Target, a DUF6378 domain-containing protein from Pseudomonadaceae: MRAPDFLKAGLGHMQDRAVTYDKPQGERSMGMTVALANVLLAEKLREPLSEEDGWNFMELLKLVRSKQGEFKADNYEDRAAYAGLAGEAAFDERGPKAADQDCIFIEAAPPAGGRS

Starting minibinder: QPLFGSADSRELGSSPDAEFIRAAARQLGGSDAEIEELLRELVEAQDAPDPLEEYFLIVRRFVRRVRRSQALDRRLAQ

Backbone model:
């Protein structure tokens, strides 16, 4: 396998998992995972886990697992997918949303809730 | 007295923390069988050298079971 092949496989895994675990409008299972983990671990965490934290944890787990035993391509393919999912979660939470709408500003600005 | 310091699943199952987790898991759509498996796995993991890692993985596995069950139910309803 070449480097792009790992990224393509990671994309495929992400899409396949979305069909199984996500609703059609894109609700991600990691949101539920961290919500329940935050309930479970409330007294052990200094602050609640974000979705980004959940994906970053899964990436680190795959990094550690990749050092254990024989080569498994899914350890690297899944890391690629988890990095992308962490980026999506971070963007949704604190990204430059409306600031990059360079194609929008012809009329009076819509109400704040109308321009996502 | 951490939530998962007990090896007795009966104590975990009846504690206020276990009741809170059961309610949250049910709100997320867990069946009785899925919730009982979640609690059993949490009790078994409490003796692990690093239980926080195991707890996160157990919670993730539970959520994936629930979502797989929901996806199957949608297919059968079509």
């Amino acid at each position: 396998m070449r480097a792009p092949d790992f990224l393509k496989a990671g994309l495929g895994h992400m899409q396949d998992r979305a069909v199984t675990y996500d609703k059609p409008q894109g609700e991600r299972s990691m949101g539920m995972t961290v919500a329940l983990a935050n309930v479970l671990l409330a007294e052990k965490l200094r602050e609640p886990l974000s979705e980004e934290d959940g994906w970053n944890f899964m990436e680190l787990l795959k990094l550690v697992r990749s050092k254990q035993g024989e080569f498994k391509a899914d350890n690297y393919e899944d890391r690629a997918a988890y990095a992308g999912l962490a980026g999506e979660a971070a963007f949704d939470e604190r990204g430059p949303k409306a600031a990059d709408q360079d194609c929008i500003f012809i009329e009076a600005a819509p109400p704040a809730g109308g321009r996502s | 007295q951490p939530l998962f310091g007990s090896a007795d699943s009966r104590e975990l199952g009846s504690s206020p923390d276990a009741e809170f987790i059961r309610a949250a898991a049910r709100q997320l759509g867990g069946s009785d069988a899925e919730i009982e498996e979640l609690l059993r796995e949490l009790v078994e993991a409490q003796d692990a050298p690093d239980p926080l890692e195991e707890y996160f993985l157990i919670v993730r596995r539970f959520v994936r079971r629930v979502r797989r069950s929901q996806a199957l139910d949608r297919r059968l309803a079509q």

The site is mostly helical, with a hydrophobic surface around target M32, L36, L40 and F57 and a polar edge around Y21 and E27. The binder meets it chiefly through helices 1 and 3. All structures and binding effects here are model predictions, and experiments might show otherwise. Each variant is built on the incumbent, the best design so far, and compared with it.

The first variant combines I21V, L57A, R68G and R74P. Binder I21 touches target L40, L57 meets target F57, M58 and L61, R68 hydrogen-bonds to target Y21, and R74 grazes target D22. With these changes, the predicted verdict is severe impairment. No reliable binding position emerges. Glycine and proline may destabilize helix 3, while alanine removes hydrophobic surface.

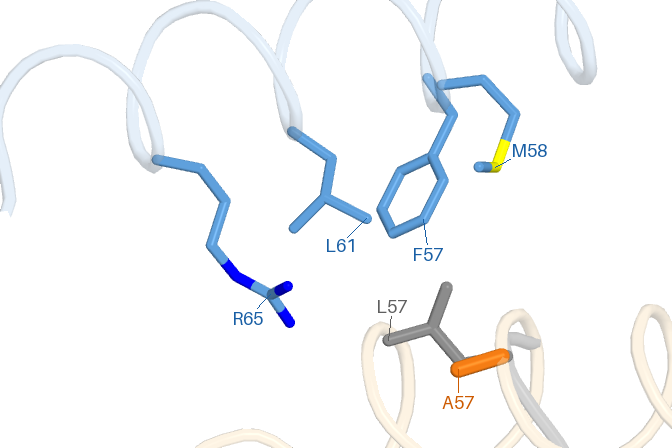
L57A overlaid on the incumbent's pose near target F57, M58 and L61, with the old side chain gray, the new orange and the target blue. These views use one predicted model apiece and draw its polar contacts as dashes; a bond that most other predictions lack is treated as absent in the text.

The next variant makes F20R, I21V, A24M and V59I. Binder positions 20 and 24 touch target V39, 21 touches L40, and 59 touches T33 and L36. The predicted outcome is a gain of affinity, and this becomes the incumbent. M24 now reaches target L36 and I59 adds A37, while V21 keeps L40 and R20 only brushes V39. Fuller hydrophobic packing probably helps, though no change is isolated.

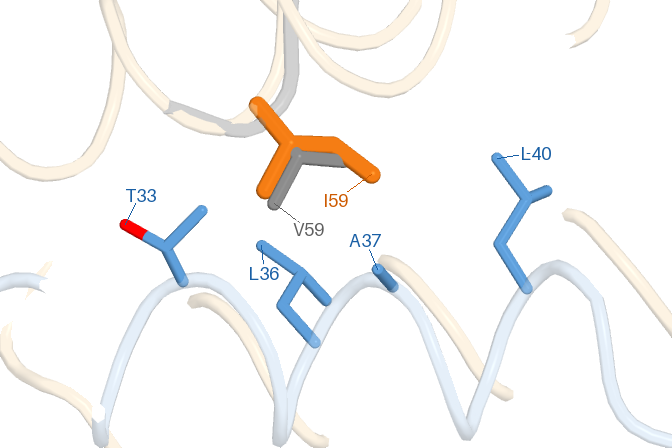
V59I beside target T33, L36, A37 and L40.

L57Y, F62Y, R64L and Q78H alter binder residues that touch, respectively, target L61, L36, Y21 and nothing steadily. Carrying them, the binder is predicted to be about unchanged in binding. Y57 adds target R65, Y62 retains L36, and L64 stays against Y21. Losing the hydrogen bond from R64 may be offset by removing its charge from near target R17.

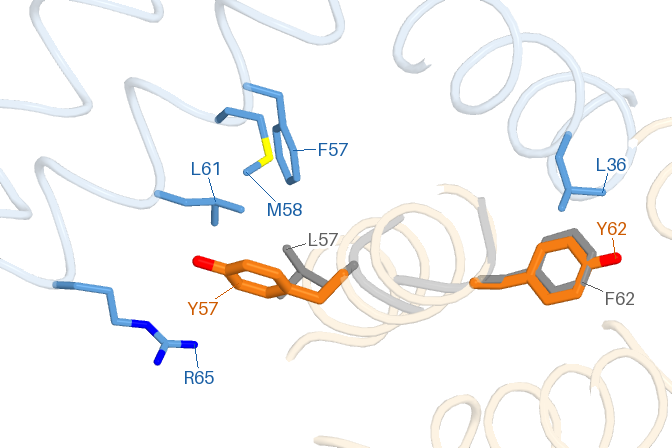
L57Y and F62Y with target L36, L61 and R65.

L28T, E53L, I59Y and R64F come next. Binder L28 lies against target M32 and L36, E53 against F57 and L61, I59 against T33, L36 and A37, and R64 against Y21. The variant should bind far less tightly than the incumbent. The model cannot place it with confidence, possibly because tyrosine is too bulky for the space at target A37.

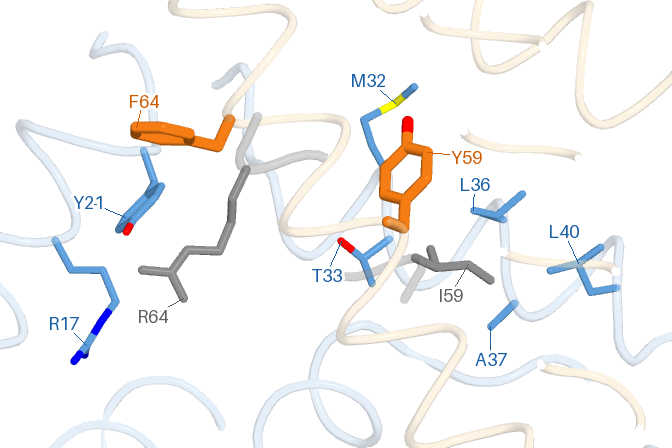
I59Y and R64F with target Y21, T33, L36 and A37.

Another variant joins F4M and A25I, where the binder touches target L40 and skims L36, to I59Q and R64V, which face target A37 and Y21. In the model, the set seems to hurt binding badly, and the complex is uncertain. Glutamine would put a polar amide against a hydrophobic patch, which is one plausible cause.

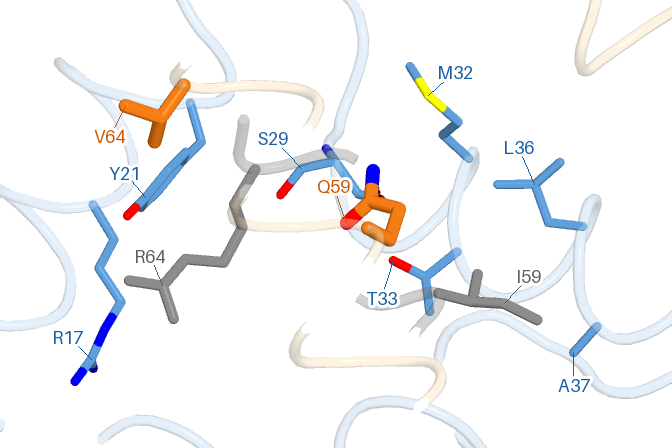
I59Q and R64V with target Y21, T33, L36 and A37.

L28A and F56L shrink the binder leucine on target M32 and L36 and the ring among target M30, T33, G54, F57 and M58. The binder likely ranks alongside the incumbent in predicted affinity. A28 keeps only target M32 and L56 only F57. A new salt bridge from binder R67 to target E27 may compensate.

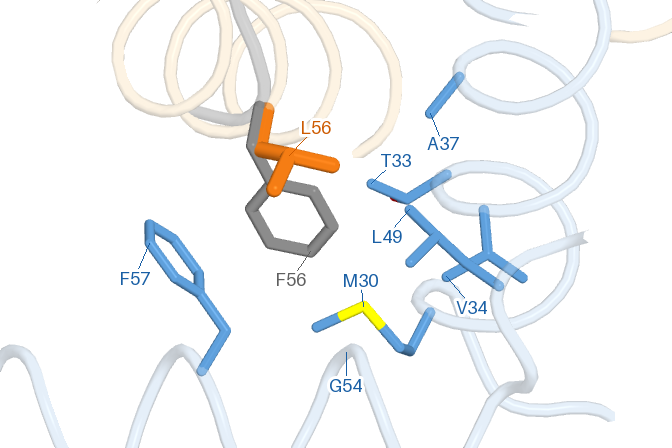
F56L near target M30, T33, G54 and F57.

R60L and F62L replace binder side chains resting on target M58 and L36. If both are introduced, the computed verdict is a large impairment. No trustworthy arrangement is found, so contacts cannot explain the result, although the ring at 62 may be needed to cover target L36.

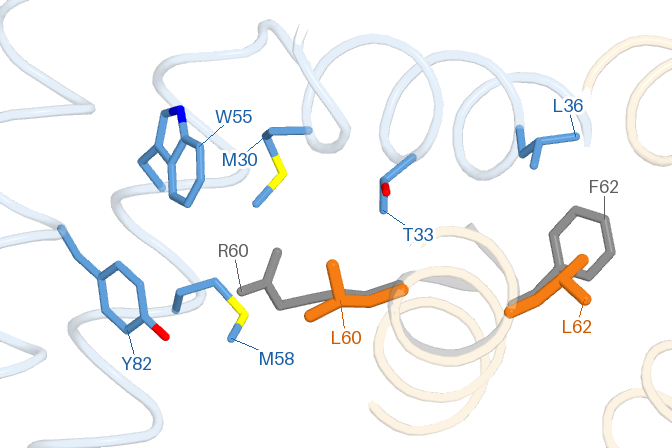
R60L and F62L with target T33, L36 and M58.

M24L and R68Q change the binder methionine on target L36 and V39 and the arginine bonded to target Y21. The prediction is a loss of affinity. L24 trades target V39 for A35, and Q68 touches target T20 and Y21 without the hydrogen bond. Either loss could be responsible.

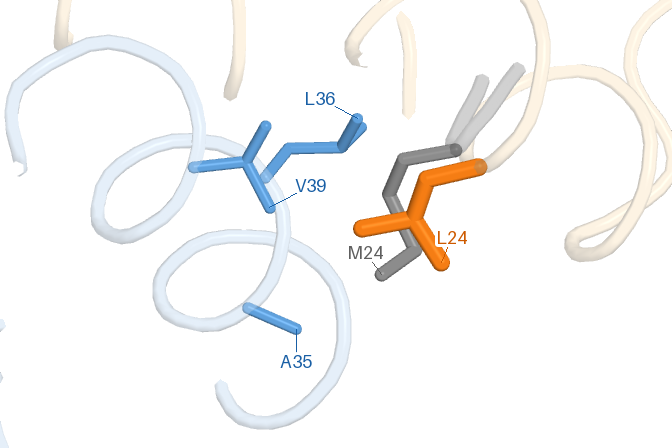
M24L beside target A35, L36 and V39.

R67H and R68W act at the polar edge. Binder R67 hydrogen-bonds to the backbone of target Y21 and E27 and touches K23 and M32, while R68 bonds to Y21. Relative to the incumbent, the modelled binder is impaired. It shifts position, with H67 touching only target M32 and W68 leaning on Y21. The rings apparently cannot replace the arginines' hydrogen bonds.

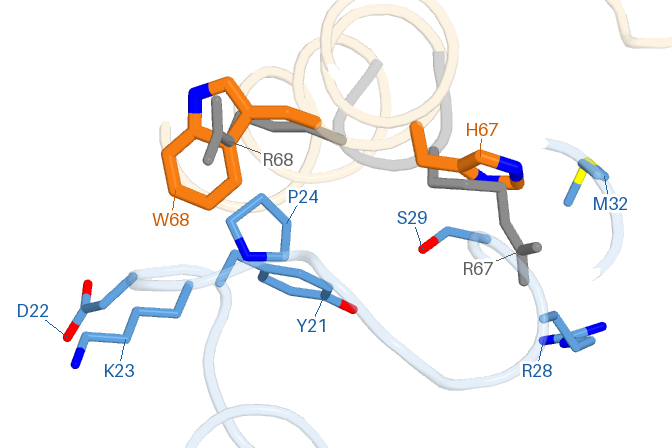
R67H and R68W near target Y21, K23 and M32.

F56M and I59F remove the binder ring beside target F57 and M58 and place one where isoleucine meets target T33, L36 and A37. This variant is expected to bind much less tightly, and it has no dependable placement. Since position 56 tolerates leucine in an earlier variant, crowding at 59 is the likelier explanation.

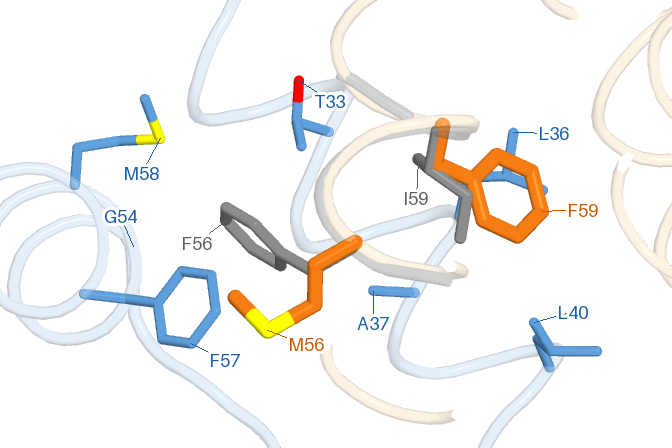
F56M and I59F overlaid on the incumbent's pose near target T33, A37 and F57.

E36D changes a binder residue with no stable target contact, and I59L rearranges the side chain on target T33, L36 and A37. The pair seems binding-neutral in the prediction. D36 also makes no lasting contact, and L59 keeps target L36 and A37 but loses T33. An aliphatic side chain of the same size appears sufficient.

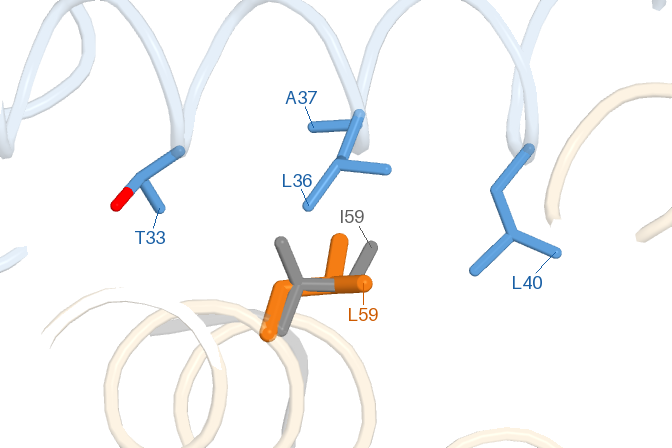
I59L beside target T33, L36 and A37.

M24F and F62M alter binder contacts with target L36, while R67K and R68Y replace the arginines bonded to target Y21. In predicted binding, the variant ranks far below the incumbent. F24 adds target A35, but M62 loses L36. K67 touches target Y21 and M32 and Y68 touches T20, neither through a hydrogen bond. The losses in both regions probably outweigh the added packing.

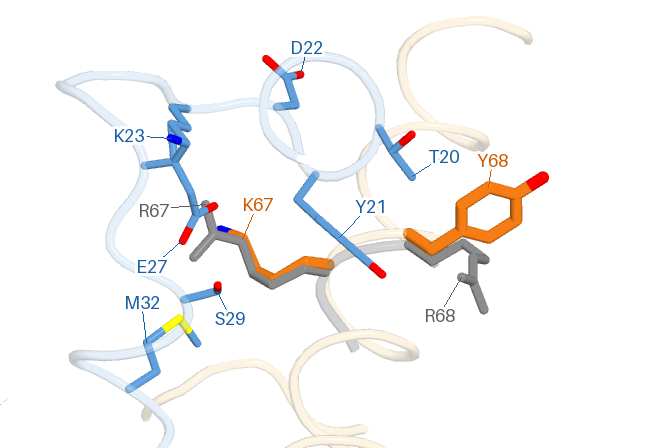
R67K and R68Y near target T20, Y21, E27 and M32.

M24L, F56L, I59M and R60L change binder residues facing target V39, F57, A37 and M58, respectively. If they are introduced together, the predicted verdict is impairment. M59 reaches target L40 but loses T33, and L60 adds M30 and T33. L24 again gives up target V39, and L56 keeps only F57. The new contacts apparently fail to repay those lost.

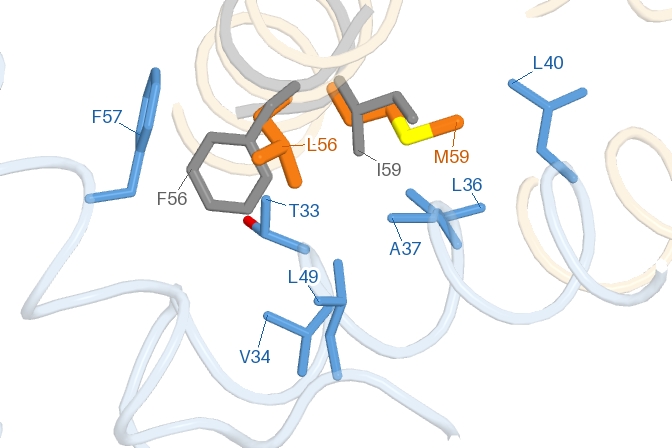
F56L and I59M near target T33, A37, L40 and F57.

R20M, I59M, V63I and R68V follow. Binder R20 grazes target V39, I59 meets A37, V63 sits against S29, M32 and T33, and R68 bonds to Y21. The predicted outcome is a steep loss of affinity, with no credible docking. M59 allows a defined complex in the previous variant, so crowding at 63 or the lost arginines may matter more.

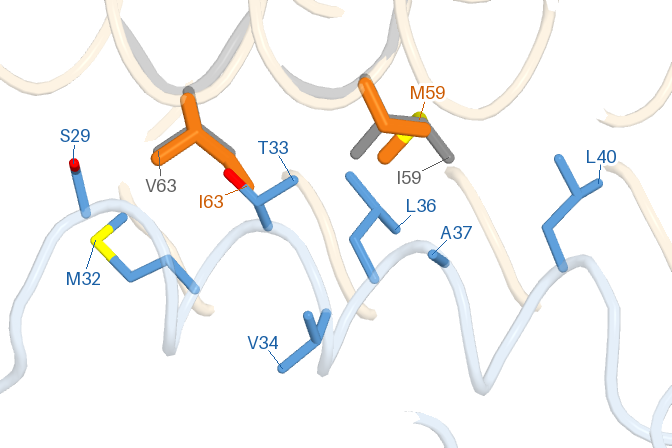
I59M and V63I overlaid on the incumbent's pose near target S29, M32, T33 and L36.

L52E, F56T, R60M and R67E replace binder residues contacting target L41, F57, M58 and E27, respectively. Carrying these, the binder is predicted to be greatly impaired, and its position is unresolved. Glutamate at 67 could repel target E27, while the changes at 52 and 56 strip hydrophobic surface.

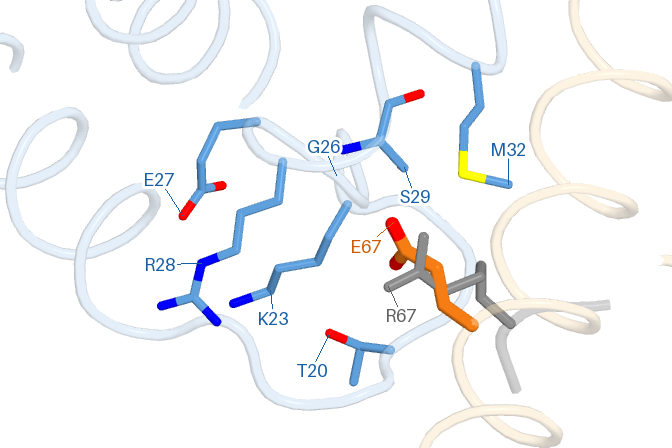
R67E near target K23, E27 and M32.

G30F and V43A change a binder loop residue and a helix 2 residue, neither in regular contact with the target. According to the model, this variant should bind more tightly than the incumbent, and it takes over. F30 settles against target M32, while A43 stays out of contact. Binder M24 also gains target A35, and R67 forms a salt bridge with target E27. Covering the methionine with a ring is a plausible cause, although V43A may contribute indirectly.

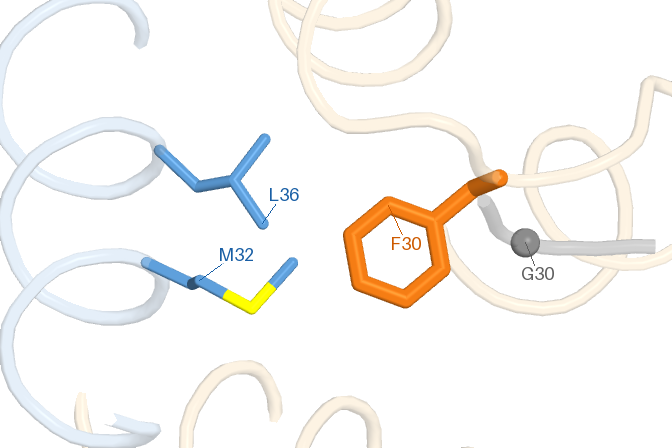
G30F beside target M32 and L36.

This variant is the best overall. It carries F20R, I21V, A24M, G30F, V43A and V59I, has a confidently modelled interface, and is predicted to bind far better than the start.

Final design: QPLFGSADSRELGSSPDAERVRAMARQLGFSDAEIEELLRELAEAQDAPDPLEEYFLIIRRFVRRVRRSQALDRRLAQ

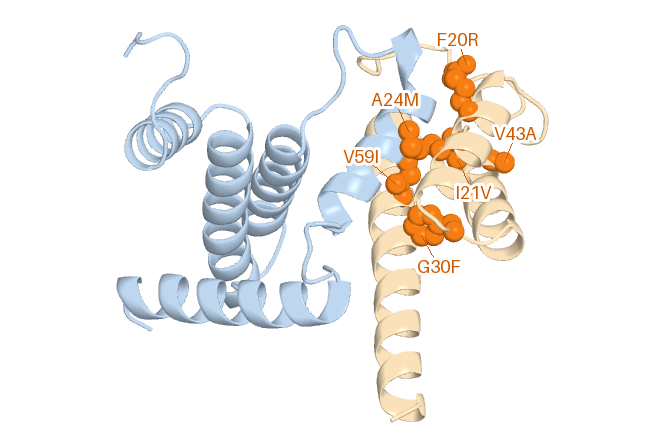
The final complex, with the target pale blue, the binder pale orange and side chains differing from the start as orange spheres.

The predictions favor broad hydrophobic coverage of the target helix running from M32 to L40, although grouped changes leave individual contributions uncertain. On the binder, this means methionine at 24 reaching target V39, phenylalanine at 30 on target M32, isoleucine or leucine at 59 against target L36 and A37, and an aromatic residue at 62. Binder position 56 suits phenylalanine beside target F57 and M58, with leucine tolerated in one setting. At the polar edge, the predictions favor binder R67 and R68 hydrogen-bonding to target Y21, with R67 also pairing with target E27. They argue against aromatic or polar side chains at binder position 59, a negative charge near target E27, replacement of either of those arginines, and glycine or proline in helix 3.